# Refining a minibinder against an Arachidicoccus HEAT repeat protein

The starting design is a 63-residue minibinder with two helices and an acidic tail, and it has no reliably predicted position on its target, a HEAT repeat domain-containing protein from Arachidicoccus.

Target sequence: MDFSKAILGPVHLQKEAAERIATSAAQSQSAFGQLLALMSSQNVLCCKRAAWCFSLAAKLRPGWTINCQKDLVALLDRENPPDGLLRNTLRILRDSRLQPAFYDRLAYHCFNFVEDPKQAIAIRAFAMHILGQIGLALPDIRSEVKAIIDYYFTGQTHAGLVSSAKAVITLWNKADKQAYKQTDKQAKTANNK

Starting binder: SRRELRLALFLFLRKLRRFLKIVAKNDPDAKELVKDYEEVVDELEKIYEKFLDDDDDDDDDEQ

Here is the predicted structure of the unmutated complex.
Amino acid sequence: MDFSKAILGPVHLQKEAAERIATSAAQSQSAFGQLLALMSSQNVLCCKRAAWCFSLAAKLRPGWTINCQKDLVALLDRENPPDGLLRNTLRILRDSRLQPAFYDRLAYHCFNFVEDPKQAIAIRAFAMHILGQIGLALPDIRSEVKAIIDYYFTGQTHAGLVSSAKAVITLWNKADKQAYKQTDKQAKTANNK
Amino acid sequence: SRRELRLALFLFLRKLRRFLKIVAKNDPDAKELVKDYEEVVDELEKIYEKFLDDDDDDDDDEQ
């Protein structure tokens, strides 16, 4: 499939057309990479539509997104990214198993997104979930996320963002409870020997 | 690793900037002093951004 032509040809990209593009991209790693490359286009319509289609393709091939993480993180460095590009890039990263190699770049961007009151709620929520995942591996992230919530969140903070923050705190509490069970089990094994 | 050091520096700069905001909010006489320290934090963030722009691929394998 000629992905550039398929993305830019219609006046409106319908859901069925986006799903066909995603299905075609999911046929091979080469096709997957071709669609990913269009997310870097300086043509606003191209990068936005490519980002939507690639988010659908990434759902079909979740194991392939690990190989794309460097490119996805690099899209966050883009100056003035269109909202649709940024939103879909963060959605893919939220649903990905994040590599430790990108924790610093992801934390930098995601903290800035979460605390920006002018930023779209979906983008702030996706960034919160990404920080949640990083905080599983790097507990020092947790204190900074909690500080942002304590300092910036008010009664006027959007319910969707509050819900994401609560989900992240719950995620970390579950991880701590599981760690206590494992430590207690190991201690009991050592004592019985 | 170089990436772990960059993250540590980033988290430190965020804590420092939040501390400065708290000082300025709670002590109006400190507002001018806080502005001076915020300029220092801005310069440290420029150093962090140069540090962030370095190629990370060379640092991964031995950490």

All structures and binding effects here are computed, so they are plausible estimates rather than measurements. Each design modifies the running best, initially this starting sequence.

## Design 1

With R6H/R18L/L52T, the predicted complex seems more loosely bound. The binder's first helix loses two arginines, and its second trades leucine for the less helix-friendly threonine. Neither version docks convincingly, so contacts cannot explain the decline.

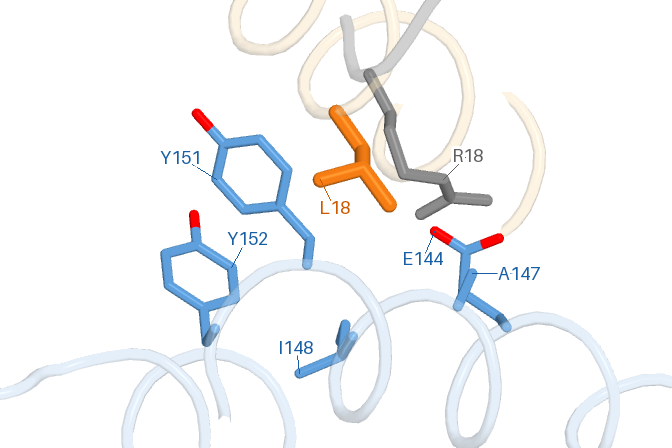
R18L, with the old side chain gray, the new one orange, and target residues including Glu144 and Tyr151 blue. Dashes in these pictures mark polar contacts in a single prediction; some don't hold up in repeat predictions, and the text doesn't count them.

## Design 2

The binder receives L7I/F10W, and the expected outcome is about the same binding. Both first-helix positions stay hydrophobic, one with different branching and one with a larger ring. Placement remains uncertain, and the start is retained.

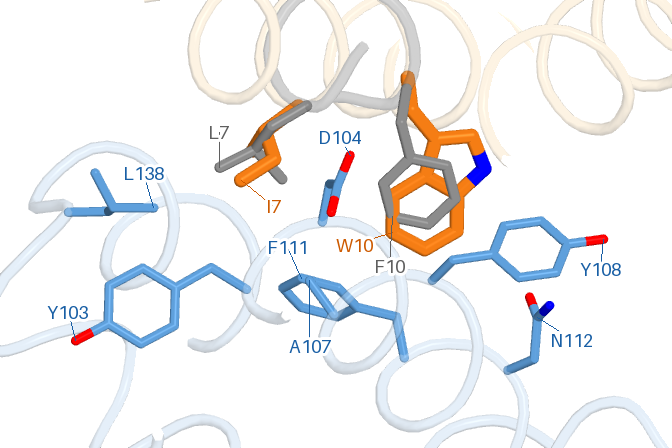
L7I/F10W with target Ala107, Tyr108 and Phe111.

## Design 3

On this prediction, I22V/L52A would make binding little different. Each helix has a hydrophobic side chain shortened, with no dependable interface before or after. Neither replacement is kept.

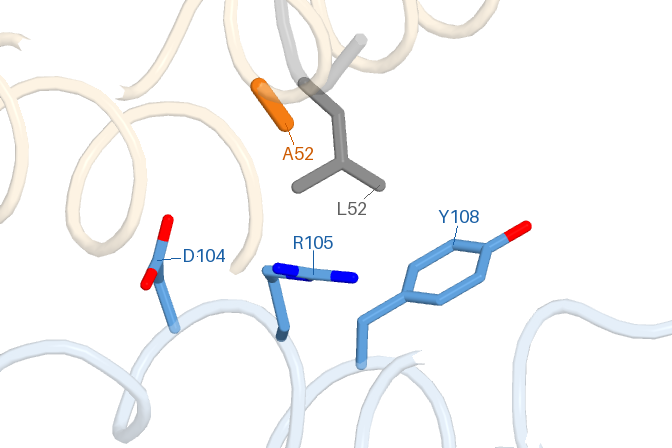
L52A with target Asp104, Arg105 and Tyr108.

## Design 4

The modelled R6K/L7P/K21R variant looks like a worse binder than the running best. There are no trustworthy contacts to consult. Two replacements preserve charge, so the likeliest cause is proline interrupting the first helix's backbone hydrogen bonds.

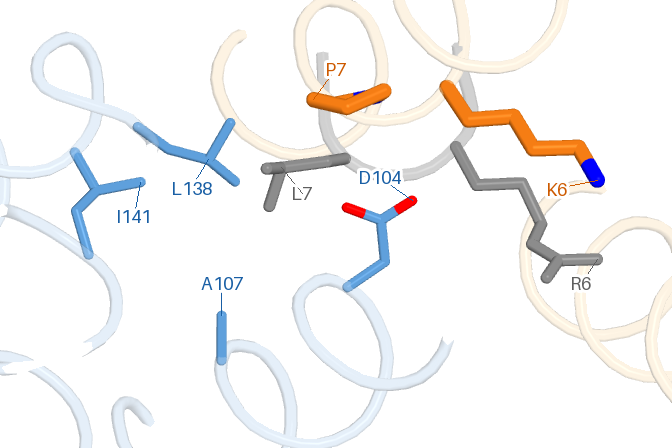
R6K/L7P with target Asp104, Ala107 and Ile141.

## Design 5

The predicted affinity with R3N/D53E roughly equals that of the running best. The first helix loses a positive charge and the second has an acidic side chain lengthened. Docking stays unresolved, and the start remains the reference.

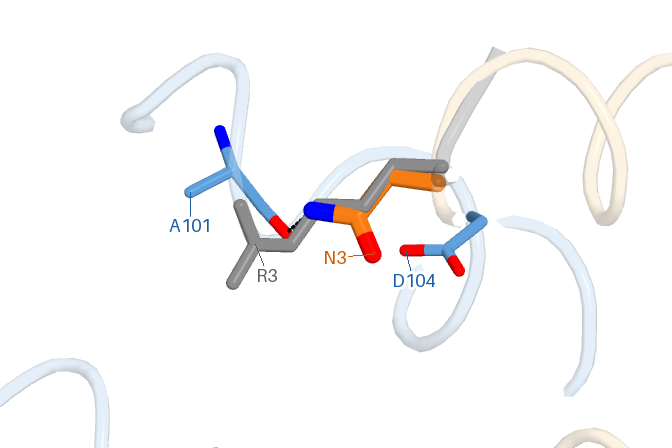
R3N with target Ala101 and Asp104.

## Design 6

With K21M/I22D, the computed complex seems more tightly bound, making this the running best. The binder now takes a definite position. On its first helix, Met21 and Asp22 both rest against target Tyr151, and Asp22 hydrogen-bonds to it. A flexible nonpolar chain and a carboxylate plausibly suit tyrosine's ring and hydroxyl, though their contributions cannot be separated.

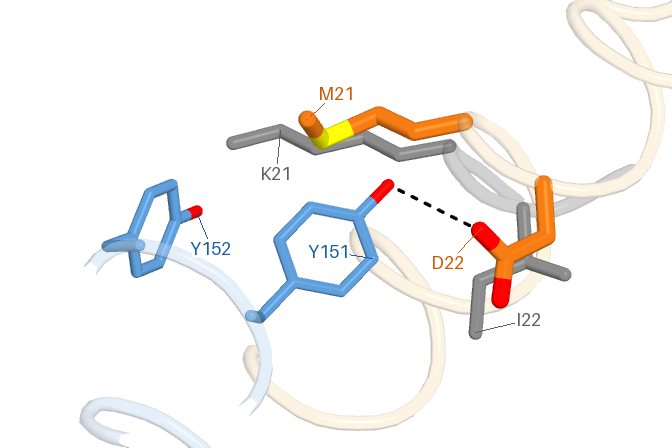
K21M/I22D with target Tyr151 and Tyr152.

## Design 7

The replacements are L11M/R18N, and predicted binding declines. In the running best, binder Leu11 touches target Phe111, Asp140 and Glu144, while binder Arg18 forms a salt bridge with Glu144 and lies against Tyr151. The variant has no clear placement, perhaps because short, neutral asparagine cannot reproduce that bridge.

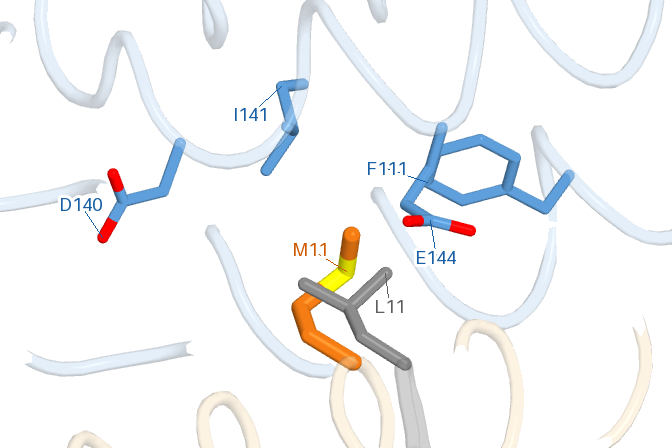
L11M with target Phe111, Asp140 and Glu144.

## Design 8

On this prediction, R14Y/D22G/L52M would weaken binding. Beforehand, binder Arg14 bridges target Glu115 and Glu144, binder Asp22 bonds to target Tyr151, and second-helix Leu52 meets target Arg105 and Tyr108. Afterward, docking is uncertain. Losing the charge pairs and hydrogen bond could explain this, but no replacement is tested alone.

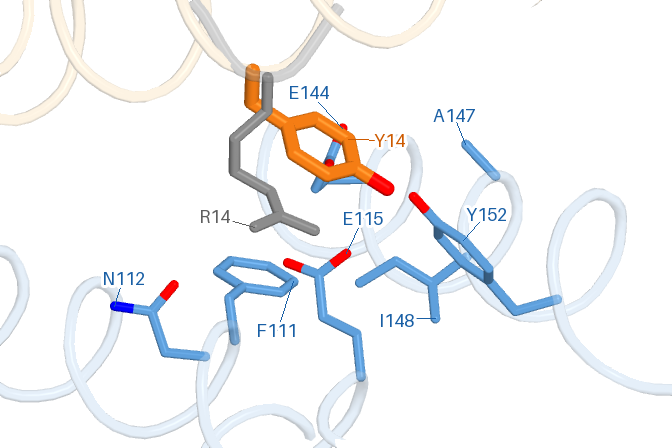
R14Y overlaid on the earlier design's pose, with target Phe111, Glu115 and Glu144.

## Design 9

The F10Y/R18V variant is predicted to bind worse than the running best. Binder Phe10 had been nestled against target Tyr108 and Phe111, but the variant cannot be placed reliably. Tyrosine preserves that ring, whereas valine removes binder Arg18's charge pairing with target Glu144, making it the stronger suspect.

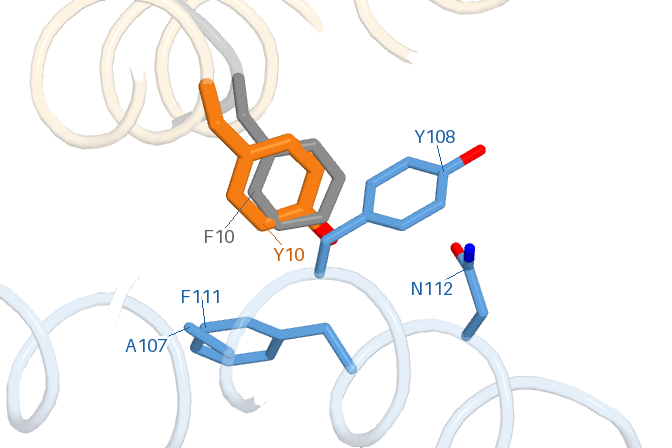
F10Y with target Tyr108, Phe111 and Asn112.

## Design 10

The computed affinity with F10Y/D57E about matches the running best, which stays. Binder Tyr10 keeps target Tyr108 and trades Phe111 contact for a hydrogen bond to Asn112. Binder Asp57 only grazes target Lys70, and its replacement finds no lasting partner. Tyrosine seems tolerated, further implicating R18V in design 9.

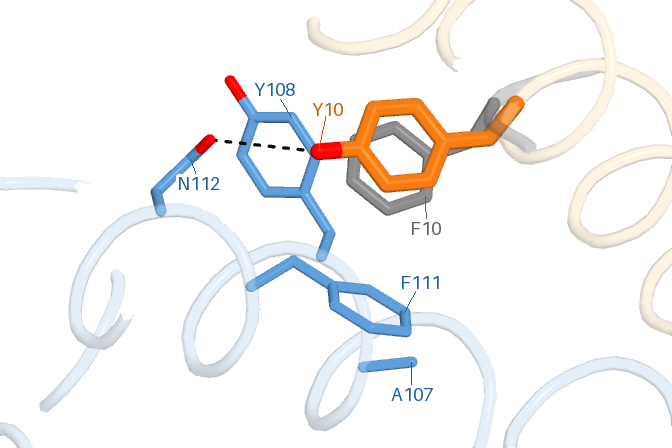
F10Y with target Ala107, Tyr108, Phe111 and Asn112.

## Design 11

With L7F/F10Y/E49H, the modelled complex seems more tightly bound, and all three replacements carry forward. Where binder Leu7 touches target Asp104 and Ile141, Phe7 also reaches Ala107, Phe111 and Leu138. Binder Tyr10 keeps its predecessor's aromatic partners, while His49 stays against target Tyr108 without glutamate's hydrogen bond.

Elsewhere, binder Arg3 takes over from Arg6 in bridging target Asp104, and binder Arg14 gains a hydrogen bond to target Asn112. Fuller coverage of a largely hydrophobic patch by Phe7 is an attractive explanation, but it is not isolated here.

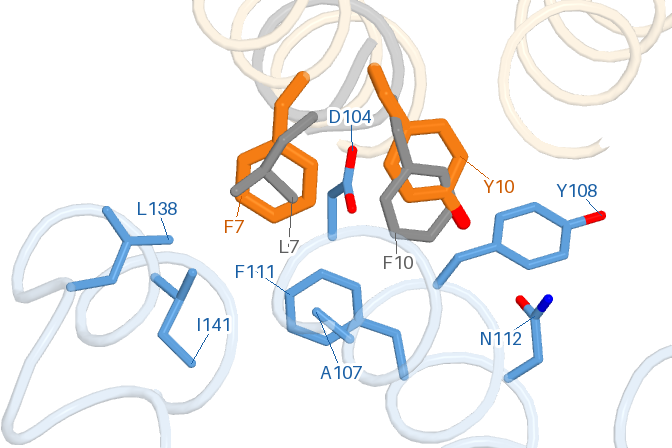
L7F/F10Y with target Ala107, Tyr108, Phe111, Leu138 and Ile141.

## Design 12

The binder receives L11F/R18F/Y48F, and expected binding falls sharply. Previously, binder Leu11 and Arg18 both engage target Glu144, and binder Tyr48 leans on target Tyr108. Now there is no dependable docking. Two bulky nonpolar rings may crowd the glutamate while depriving it of a charged partner.

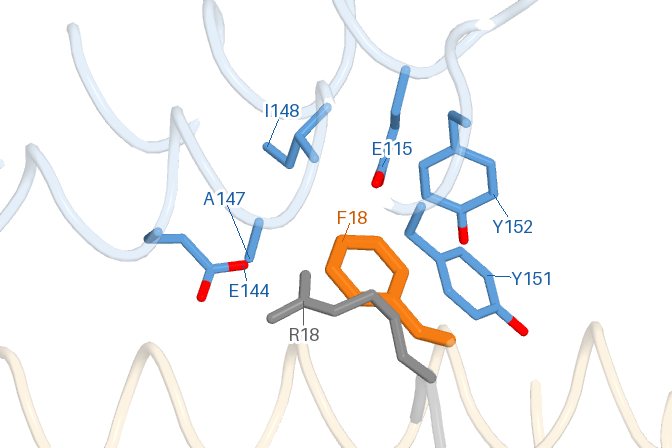
R18F with target Glu144, Ala147 and Tyr151.

## Design 13

On this prediction, Y10R/K15P would make binding much weaker. Binder Arg10 keeps target Tyr108 but loses Phe111, and Pro15, like the lysine it replaces, merely brushes target Glu144. The binder shifts, its Phe7 leaving target Ala107 and Ile141 for Arg105 and Tyr108. Both the missing ring and a mid-helix proline could contribute.

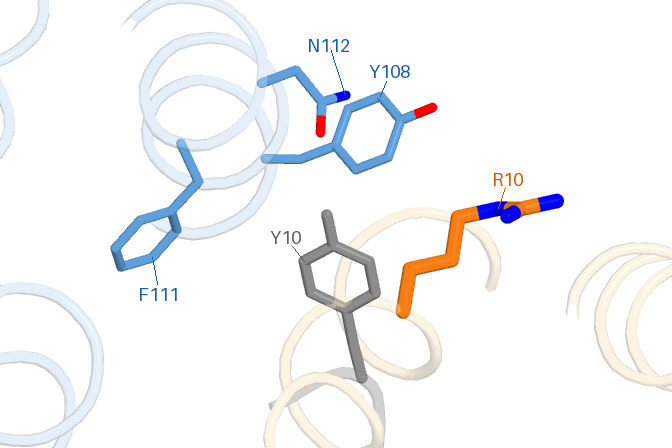
Y10R with target Tyr108, Phe111 and Asn112.

## Design 14

The predicted affinity with R3L/D55E trails that of the running best. Binder Arg3 bridges target Asp104 and hydrogen-bonds to Ala101's backbone, whereas leucine touches target Asp140 instead. Binder Asp55's salt bridge to target Arg105 also disappears, although glutamate keeps the charge. Either loss may matter.

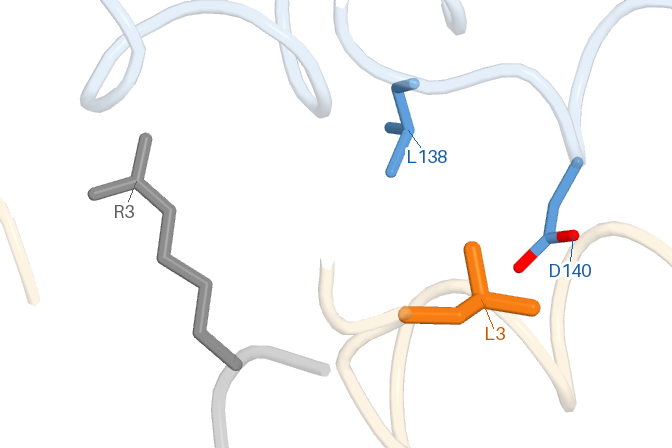
R3L with target Leu138 and Asp140, the old binder overlaid on the new pose.

## Design 15

With D22I/H49L, the computed complex seems more loosely bound. Binder Ile22 and Leu49 still touch target Tyr151 and Tyr108, respectively, but the hydrogen bond to Tyr151 goes, as does binder Arg14's to target Asn112. New packing elsewhere, including binder Met21 against target Tyr152, apparently fails to compensate.

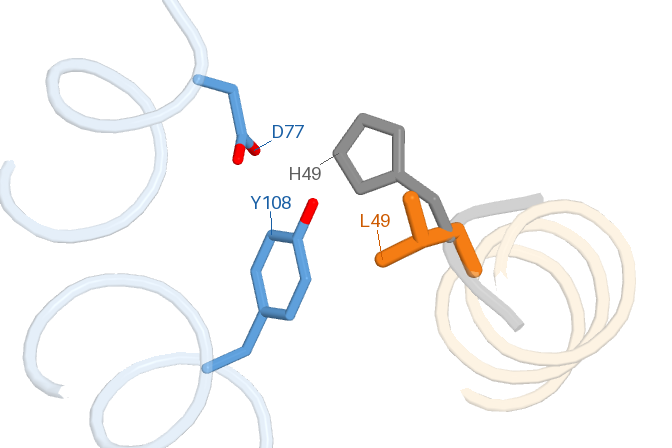
H49L with target Asp77 and Tyr108.

## Design 16

The replacements are R3L/R14M/R18K, and predicted binding declines steeply. These first-helix arginines supply salt bridges to target Asp104, Glu115 and Glu144, and without them the binder has no settled position. Only position 18 stays positive, probably too little to complement this acidic surface.

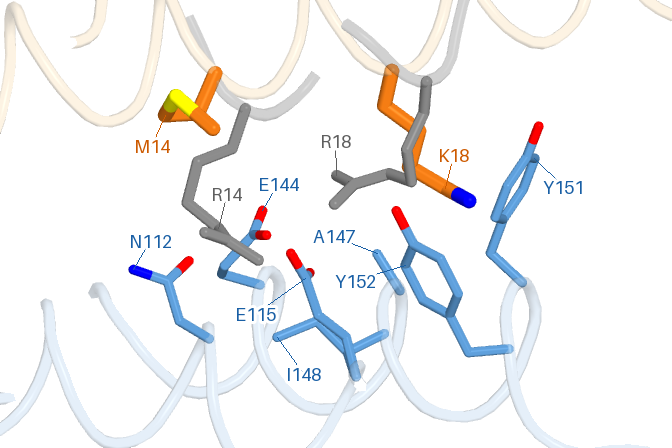
R14M/R18K overlaid on the earlier design's pose, with target Glu115, Glu144 and Tyr151.

## Design 17

On this prediction, R3K/D53V would make binding much stronger, and it becomes the running best. Binder Lys3 preserves arginine's bonds to target Ala101 and Asp104 and adds packing against Asp104. On the second helix, Asp53 sits near the likewise negative target Asp77, while neutral Val53 only skims target Asp77 and Arg105. Relief of repulsion plausibly helps, though lysine may share the credit.

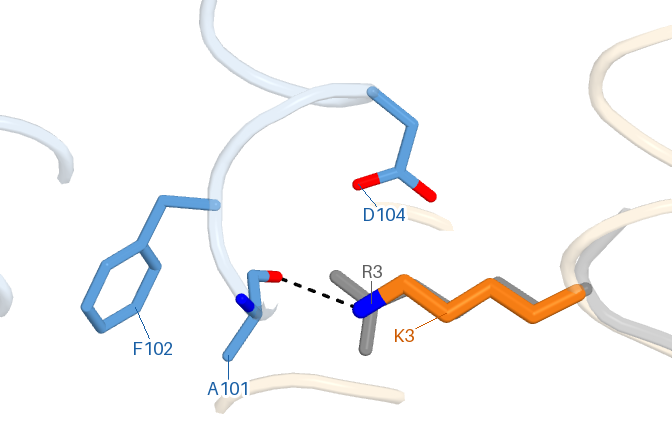
R3K with target Ala101, Phe102 and Asp104.

## Design 18

The modelled Y10L/R18K variant looks like a far worse binder than the running best. Binder Leu10 retains target Tyr108 and Phe111 and adds Ala107. Binder Lys18, however, gives up target Glu144 and Tyr151 for Ala147, and binder Lys3 loses its salt bridge. Position 18 may need arginine's reach and broad guanidinium group as well as its charge, though Y10L could also contribute.

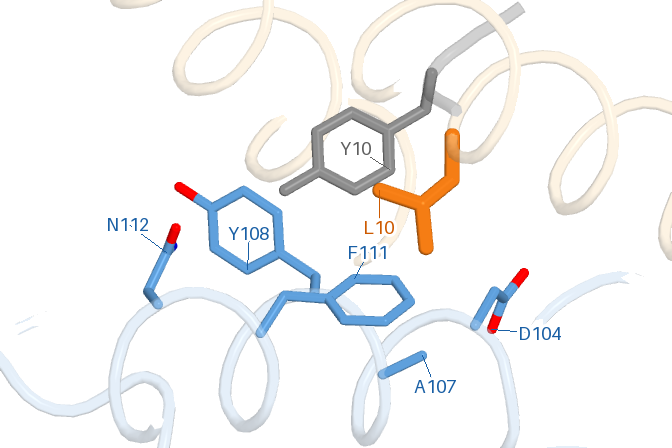
Y10L with target Ala107, Tyr108 and Phe111.

## What the target wants

The overall best is design 17, carrying R3K/L7F/F10Y/K21M/I22D/E49H/D53V. It is predicted to bind far better than the start, through a confidently modelled interface.

Final binder: SRKELRFALYLFLRKLRRFLMDVAKNDPDAKELVKDYEEVVDELEKIYHKFLVDDDDDDDDEQ

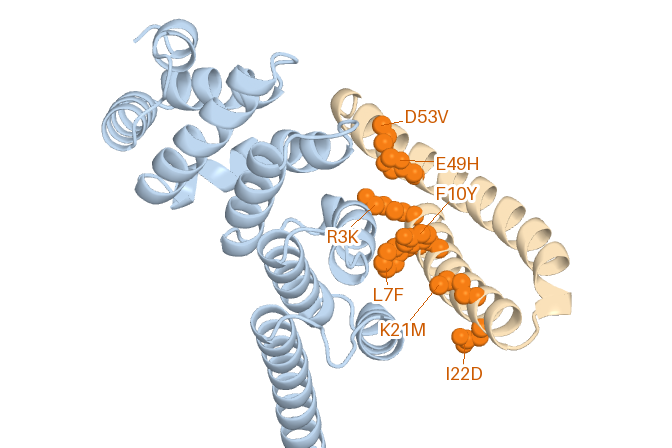
The whole final complex, with the target pale blue, the binder pale orange, and side chains differing from the start as orange spheres.

The predictions favor a first helix that combines hydrophobic packing with well-placed positive charges. Binder Phe7, Tyr10 and Leu11 gather around target Phe111, suggesting rings at positions 7 and 10 and a moderately sized aliphatic chain at 11. Binder Lys3 pairs with target Asp104, Arg14 with target Glu115 and Glu144, and Arg18 with target Glu144. Farther along, binder Met21 and Asp22 offer target Tyr151 a nonpolar surface and a hydrogen-bond acceptor.

On the second helix, the favored arrangement sets the rings of Tyr48 and His49 and the aliphatic Leu52 against target Tyr108. Near target Asp77, binder His49 supplies a hydrogen bond and position 53 is uncharged. Acidic residues fit where they meet positive ones: binder Asp56 pairs with target Arg105, and binder Asp60 with target Lys70.

The predictions disfavor proline in the first helix, like charge beside target Asp77, and loss of the polar contacts at binder positions 3 and 22. Every design replacing binder Arg14 or Arg18 fares worse, even with lysine at 18. Those replacements always come with others, but the recurring pattern favors keeping both arginines.